Scientist: How does a small protein grip a helical surface where leucines and alanines lie among charged side chains? It has to cover the greasy patches while accommodating the charges.

The target is a PspA/IM30 family protein from a Xanthomonadales bacterium: MAWWNDILHLLREEAAHHGGQLAGTEQLRQAQRVLERTTRELDDARARAEAARRRMRRAQQDLEALAAGSQGQPSYAERLTDLARALTHESELVATFDAHIERLSAVHDRLDAQLRQLQRDLDMVDTAVGAAATSRAADEHERERRPAPKRSGKTGFRQQRTQAVMDTLEDLPKRRKRDDAQ

The starting minibinder has 65 residues: ELGGFTLDELLQMIIAASKEFFTVWDDVEKKKKKHGKPDKKDKKKLKEMPEEIEELAEMAEEALA

Colleague: All the structures and binding effects we discuss are computed predictions, not laboratory measurements. Each step mutates the parent, meaning the best binder so far.

Scientist: Does the E61Y variant bind less well than the parent?

Colleague: Yes, it's predicted to. E61, on the binder's second helix, touches target T81 and forms a salt bridge with R85. Tyrosine touches both but lacks the charge, which probably explains the loss.

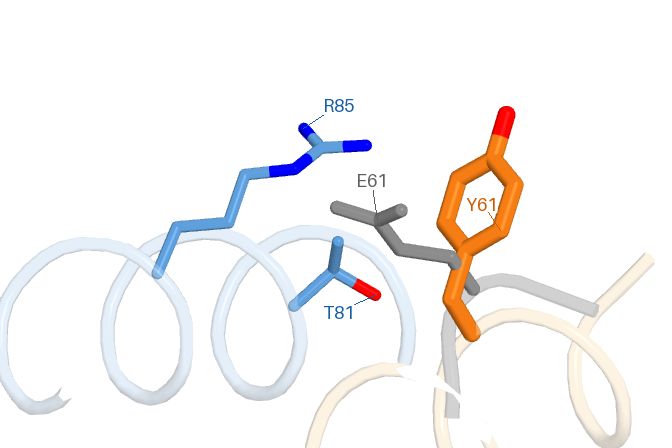
E61Y beside target T81 and R85, with the old side chain gray, the new one orange and target residues blue. Throughout, dashed lines are the polar contacts of just the one model drawn; some don't hold up in repeat predictions, and the text doesn't count them.

Scientist: I'm worried D8E+L11A+W25I might wreck binding. Should I be?

Colleague: Yes, predicted binding worsens sharply. On the parent's first helix, D8 hydrogen-bonds to target Q71, L11 nestles among L63, A67, Y76 and L80, and W25 meets R53 and V94. The variant has no reliable placement. Lost hydrophobic bulk is plausible, but no mutation is isolated.

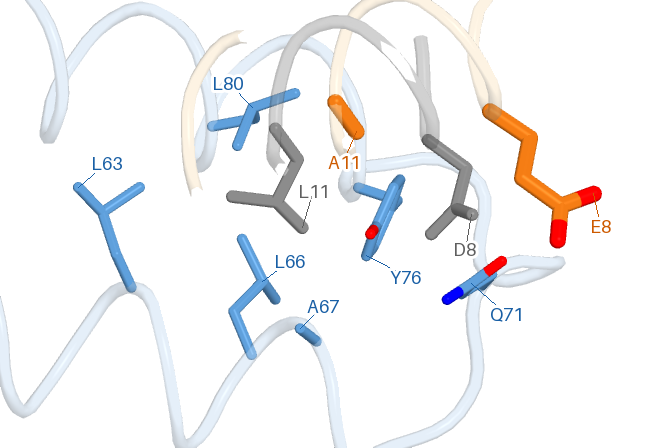
L11A and D8E near target L63, A67, Q71, Y76 and L80.

Scientist: Assume L11F+E54R+A60S is introduced. Is binding predicted to drop?

Colleague: Yes, steeply. Binder F11 keeps target L80 and reaches T81 but leaves leucine's other partners, while binder D8 loses Q71. S60, like the alanine, only grazes the target. R54 turns a likely repulsion with target E92 into a salt bridge, evidently without compensating.

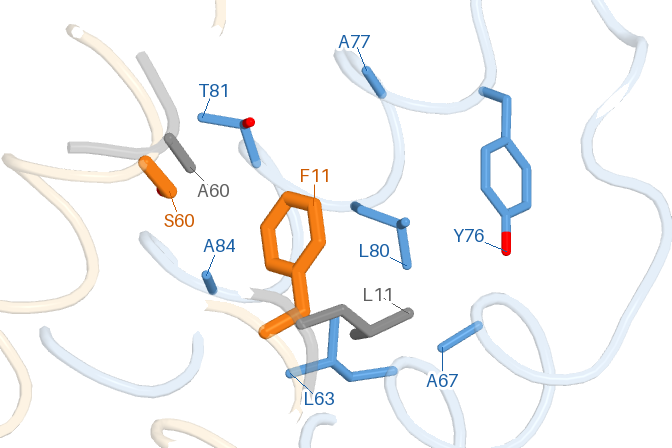
L11F and A60S near target L63, Y76, L80 and T81.

Scientist: Does S18Q+F21V+K43H weaken binding?

Colleague: Yes, greatly, in the prediction. The parent's S18 touches target Q60 and L87, F21 covers M56, S91 and V94, and K43 pairs with D98 and E102. Losing the ring or the charge could matter, but the variant's position is too uncertain to tell.

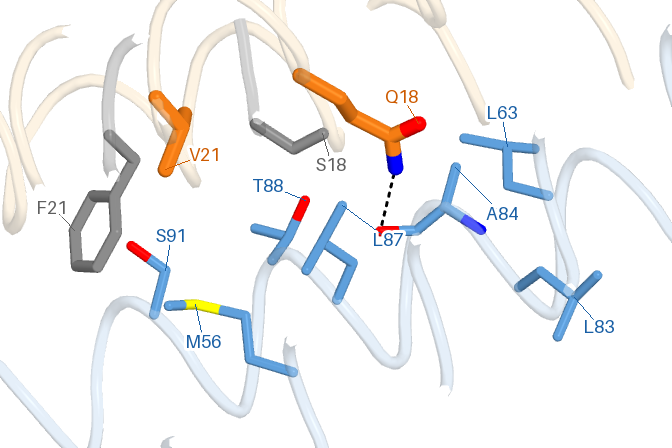
S18Q and F21V near target M56, L87 and S91.

Scientist: Should I worry about F22Y+E54F+L64M?

Colleague: Yes, expect much weaker binding. In the parent, F22 lies against target M56, R57 and Q60, E54 against T88, and L64 against A77 and T81. No dependable complex emerges, so the cause stays open.

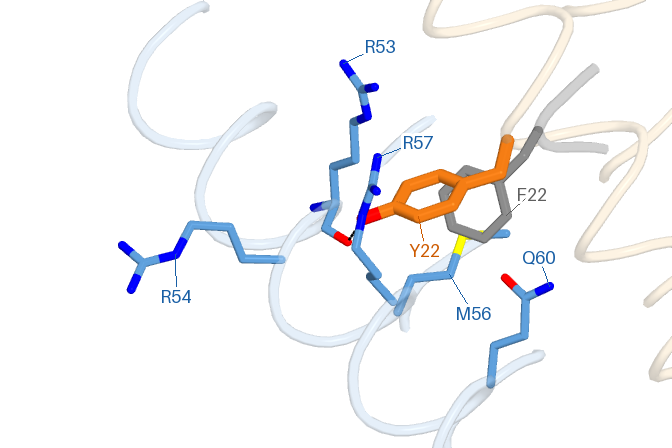
F22Y beside target M56, R57 and Q60.

Scientist: Suppose we introduce I53K. Does predicted binding fall?

Colleague: Yes, a long way. Binder I53, on the second helix, rests against target L87 and T88. Lysine yields no convincing arrangement, probably because burying a charge beside leucine is costly.

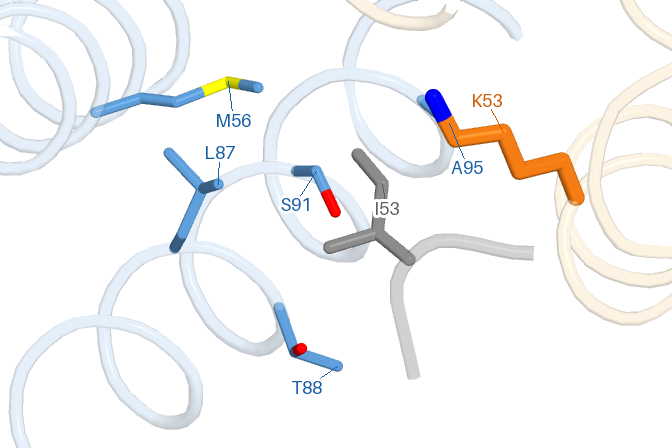
I53K laid onto the parent's pose, near target L87 and T88.

Scientist: Does I15S+I53Y+E61D bind less well?

Colleague: Far less well, by prediction, with no trustworthy pose. Serine shrinks the side chain touching target L63 and E64, tyrosine adds bulk by L87 and T88, and aspartate shortens the reach toward R85. Any could contribute.

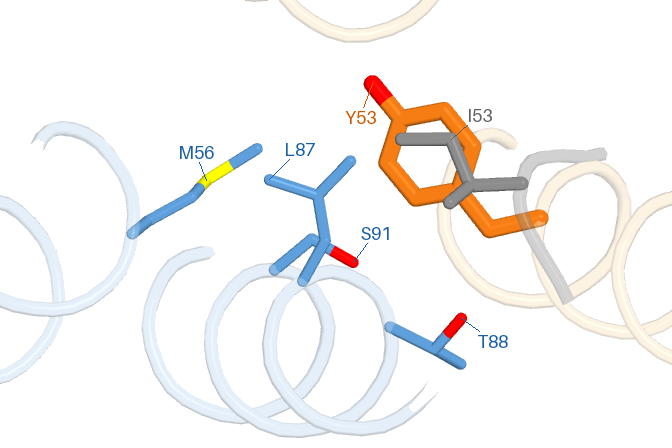
I53Y laid onto the parent's pose, near target L87, T88 and S91.

Scientist: I'm uneasy about K19H+K43Y+P50N. Should I be?

Colleague: Yes, modelled binding is much worse. Binder H19 loses lysine's salt bridge to target E64, and Y43 trades bridges to D98 and E102 for a hydrogen bond to D98. N50 hydrogen-bonds to target E92, but the binder shifts and releases Q71. The lost charge pairs may contribute.

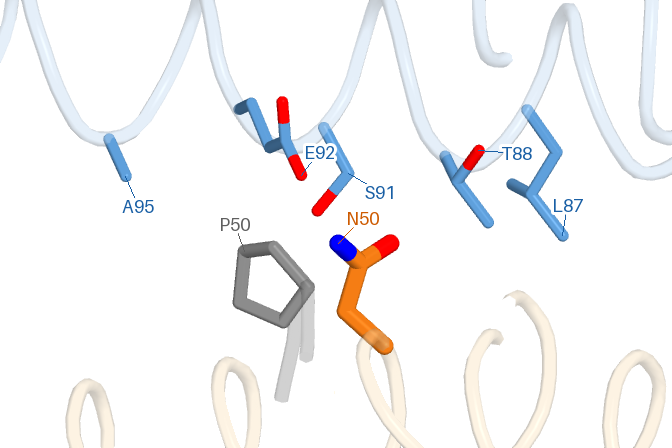
P50N near target T88, S91 and E92.

Scientist: Assume K19N alone. Is binding predicted to drop?

Colleague: No, it's predicted to rise, and this becomes the parent. This first-helix position exchanges its salt bridge with target E64 for a hydrogen bond to Q60. The short amide may suit that partner better than flexible lysine suits E64.

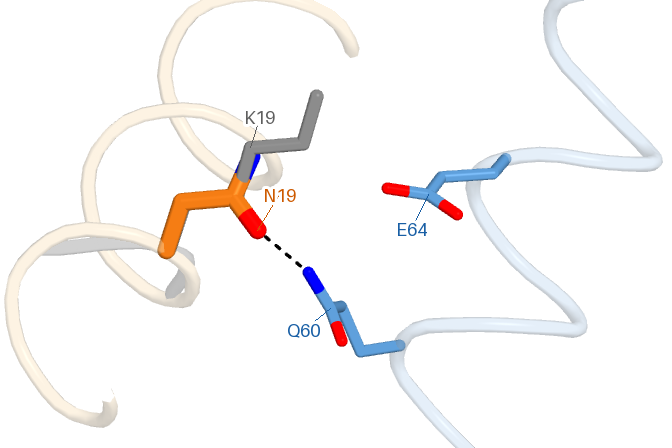
K19N beside target Q60 and E64.

Scientist: Does G4D+D8P+P50R bind less well than that parent?

Colleague: No, it's predicted to bind better, so all three carry forward. Where proline touches target S91 and E92, binder R50 lies along T88 and E92 and hydrogen-bonds to S91. Binder P8 gives up target Q71, and loop position 4 still has no steady partner. The pose shifts, bringing binder L11 onto target A77 and I15 onto A67 and L80. Arginine's reach may help, but the credit can't be divided.

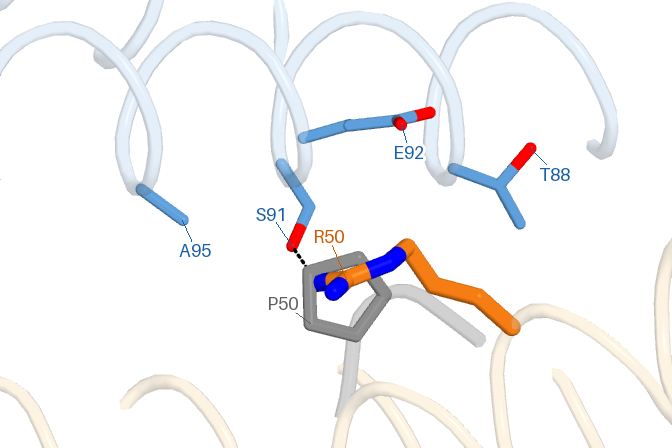
P50R beside target T88, S91 and E92.

Scientist: Might L11M+F22W wreck binding?

Colleague: No, it's expected to enhance it, and both join the parent. Binder M11 keeps leucine's contacts with target Y76, A77 and L80. W22 retains target M56, R57 and Q60 and adds L87, suggesting that the larger ring covers more hydrophobic surface. Binder R50 also gains a salt bridge to E92. Neither mutation appears alone.

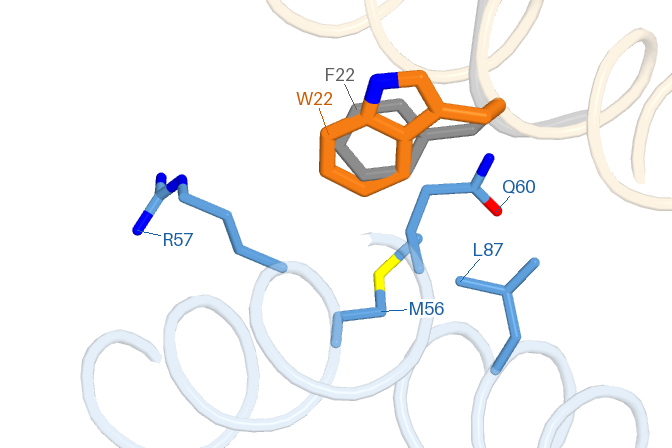
F22W among target M56, R57, Q60 and L87.

Scientist: With L7W+M11W, would binding drop?

Colleague: No, it's predicted to stay about level, so the parent stands. Binder W7 keeps target A77, adds P74 and hydrogen-bonds to the G72 backbone. W11 spreads toward target L66, S70 and G72. Meanwhile binder L64 loses A77 and E78, perhaps cancelling those gains.

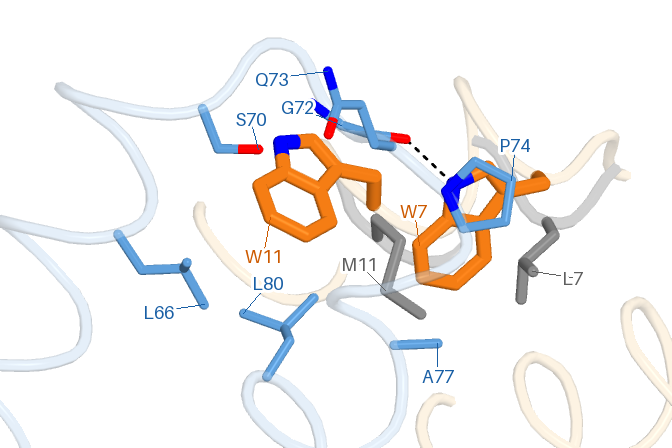
M11W and L7W near target L66, G72, P74, A77 and L80.

Scientist: Is Q12E+N19K a weaker binder than the parent?

Colleague: Yes, far weaker as modelled, without a reliable pose. Binder Q12 only brushes target Q71, while N19 supplies the hydrogen bond to Q60. Losing that may hurt, though the starting design accommodates K19, so it's an incomplete explanation.

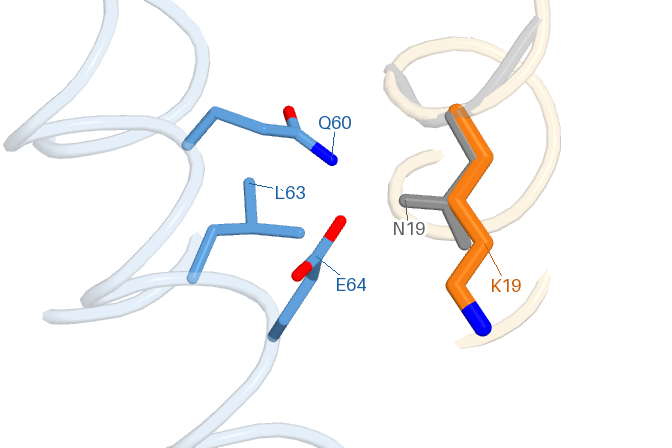
N19K laid onto the parent's pose, near target Q60 and E64.

Scientist: Should S18P+F21H+A60S concern me?

Colleague: Yes, predicted binding falls heavily, and the placement becomes uncertain. The parent's S18 touches target L63, F21 covers M56, L87 and S91, and A60 skims T81. Proline may disrupt the first helix, and histidine is more polar than phenylalanine.

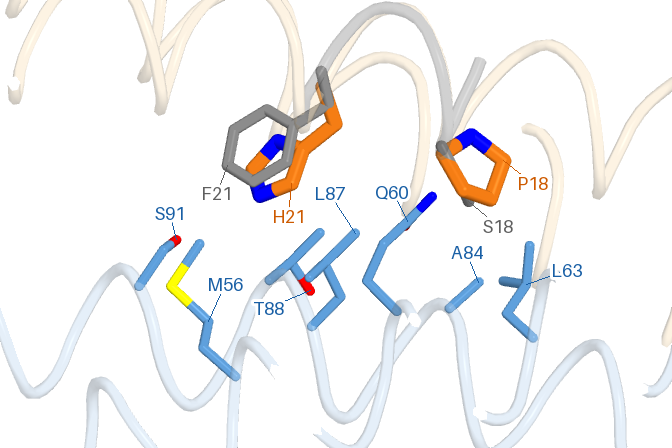
F21H and S18P laid onto the parent's pose, near target M56, L63, L87 and S91.

Scientist: Assume Q12E+K32R. Is a drop predicted?

Colleague: Yes, a large one, with no credible complex. Binder K32 pairs with target D98 but sits near positive R53. Arginine keeps that charge and binder Q12 is peripheral, so the contacts don't explain this.

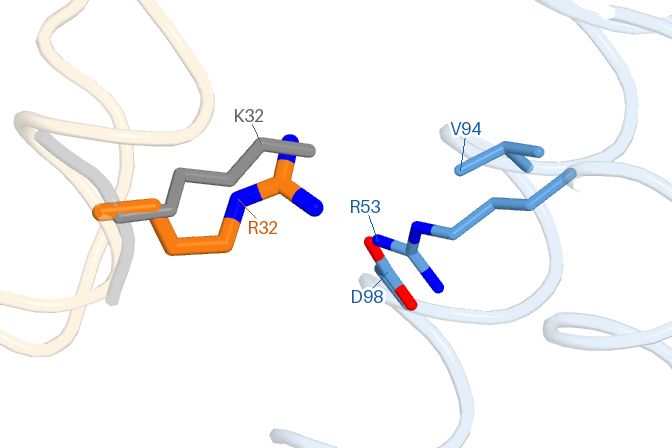
K32R laid onto the parent's pose, near target R53 and D98.

Scientist: Does Q12E+W25I+A60I bind less well?

Colleague: No, about as well in the prediction, and the parent stays. Binder I25 keeps tryptophan's contact with target M56, I60 settles against T81, and E12 has no steady partner. Packing gains elsewhere may offset losses, including binder R50's salt bridge. So Q12E and W25I are tolerable, at least in this combination.

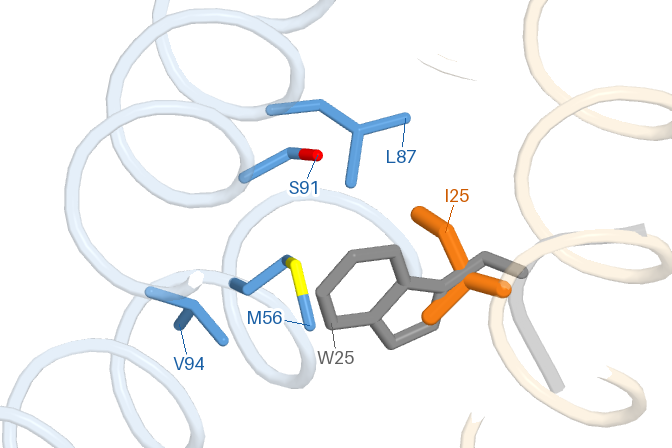
W25I near target M56, L87, S91 and V94.

Scientist: Which design comes out best, then?

Colleague: The one carrying G4D+D8P+L11M+K19N+F22W+P50R, with a confidently modelled interface and far better predicted binding than the start: ELGDFTLPELMQMIIAASNEFWTVWDDVEKKKKKHGKPDKKDKKKLKEMREEIEELAEMAEEALA

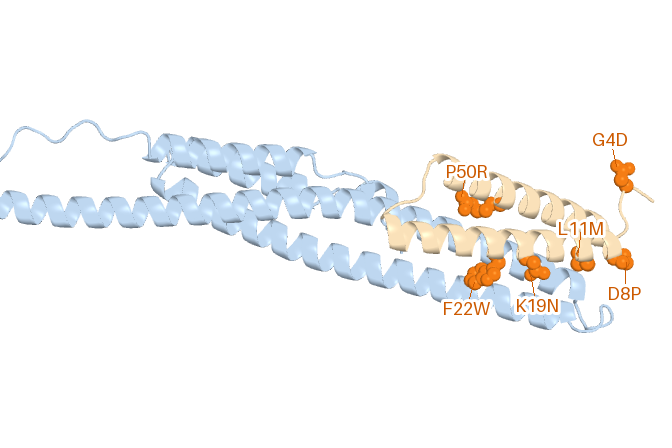
The whole final complex, with the target pale blue, the binder pale orange and side chains that differ from the start as orange spheres.

Scientist: What does this target want from a binder?

Colleague: The predictions favor a hydrophobic first-helix face: M11 and I15 around target L80, and aromatic F21 and W22 over target M56 and L87. On the second helix, they favor nonpolar I53 against target A84 and T88. Around that core they favor matched polar partners: the binder's N19 amide for target Q60, positive R50 for S91 and E92, and negative E61 for R85.

They argue against lysine at binder position 53 and tyrosine at 61. More tentatively, since these mutations come in groups, avoid alanine at 11, proline at 18, and small or polar replacements for F21. Extra bulk at 7 and 11 brings new contacts but no predicted gain.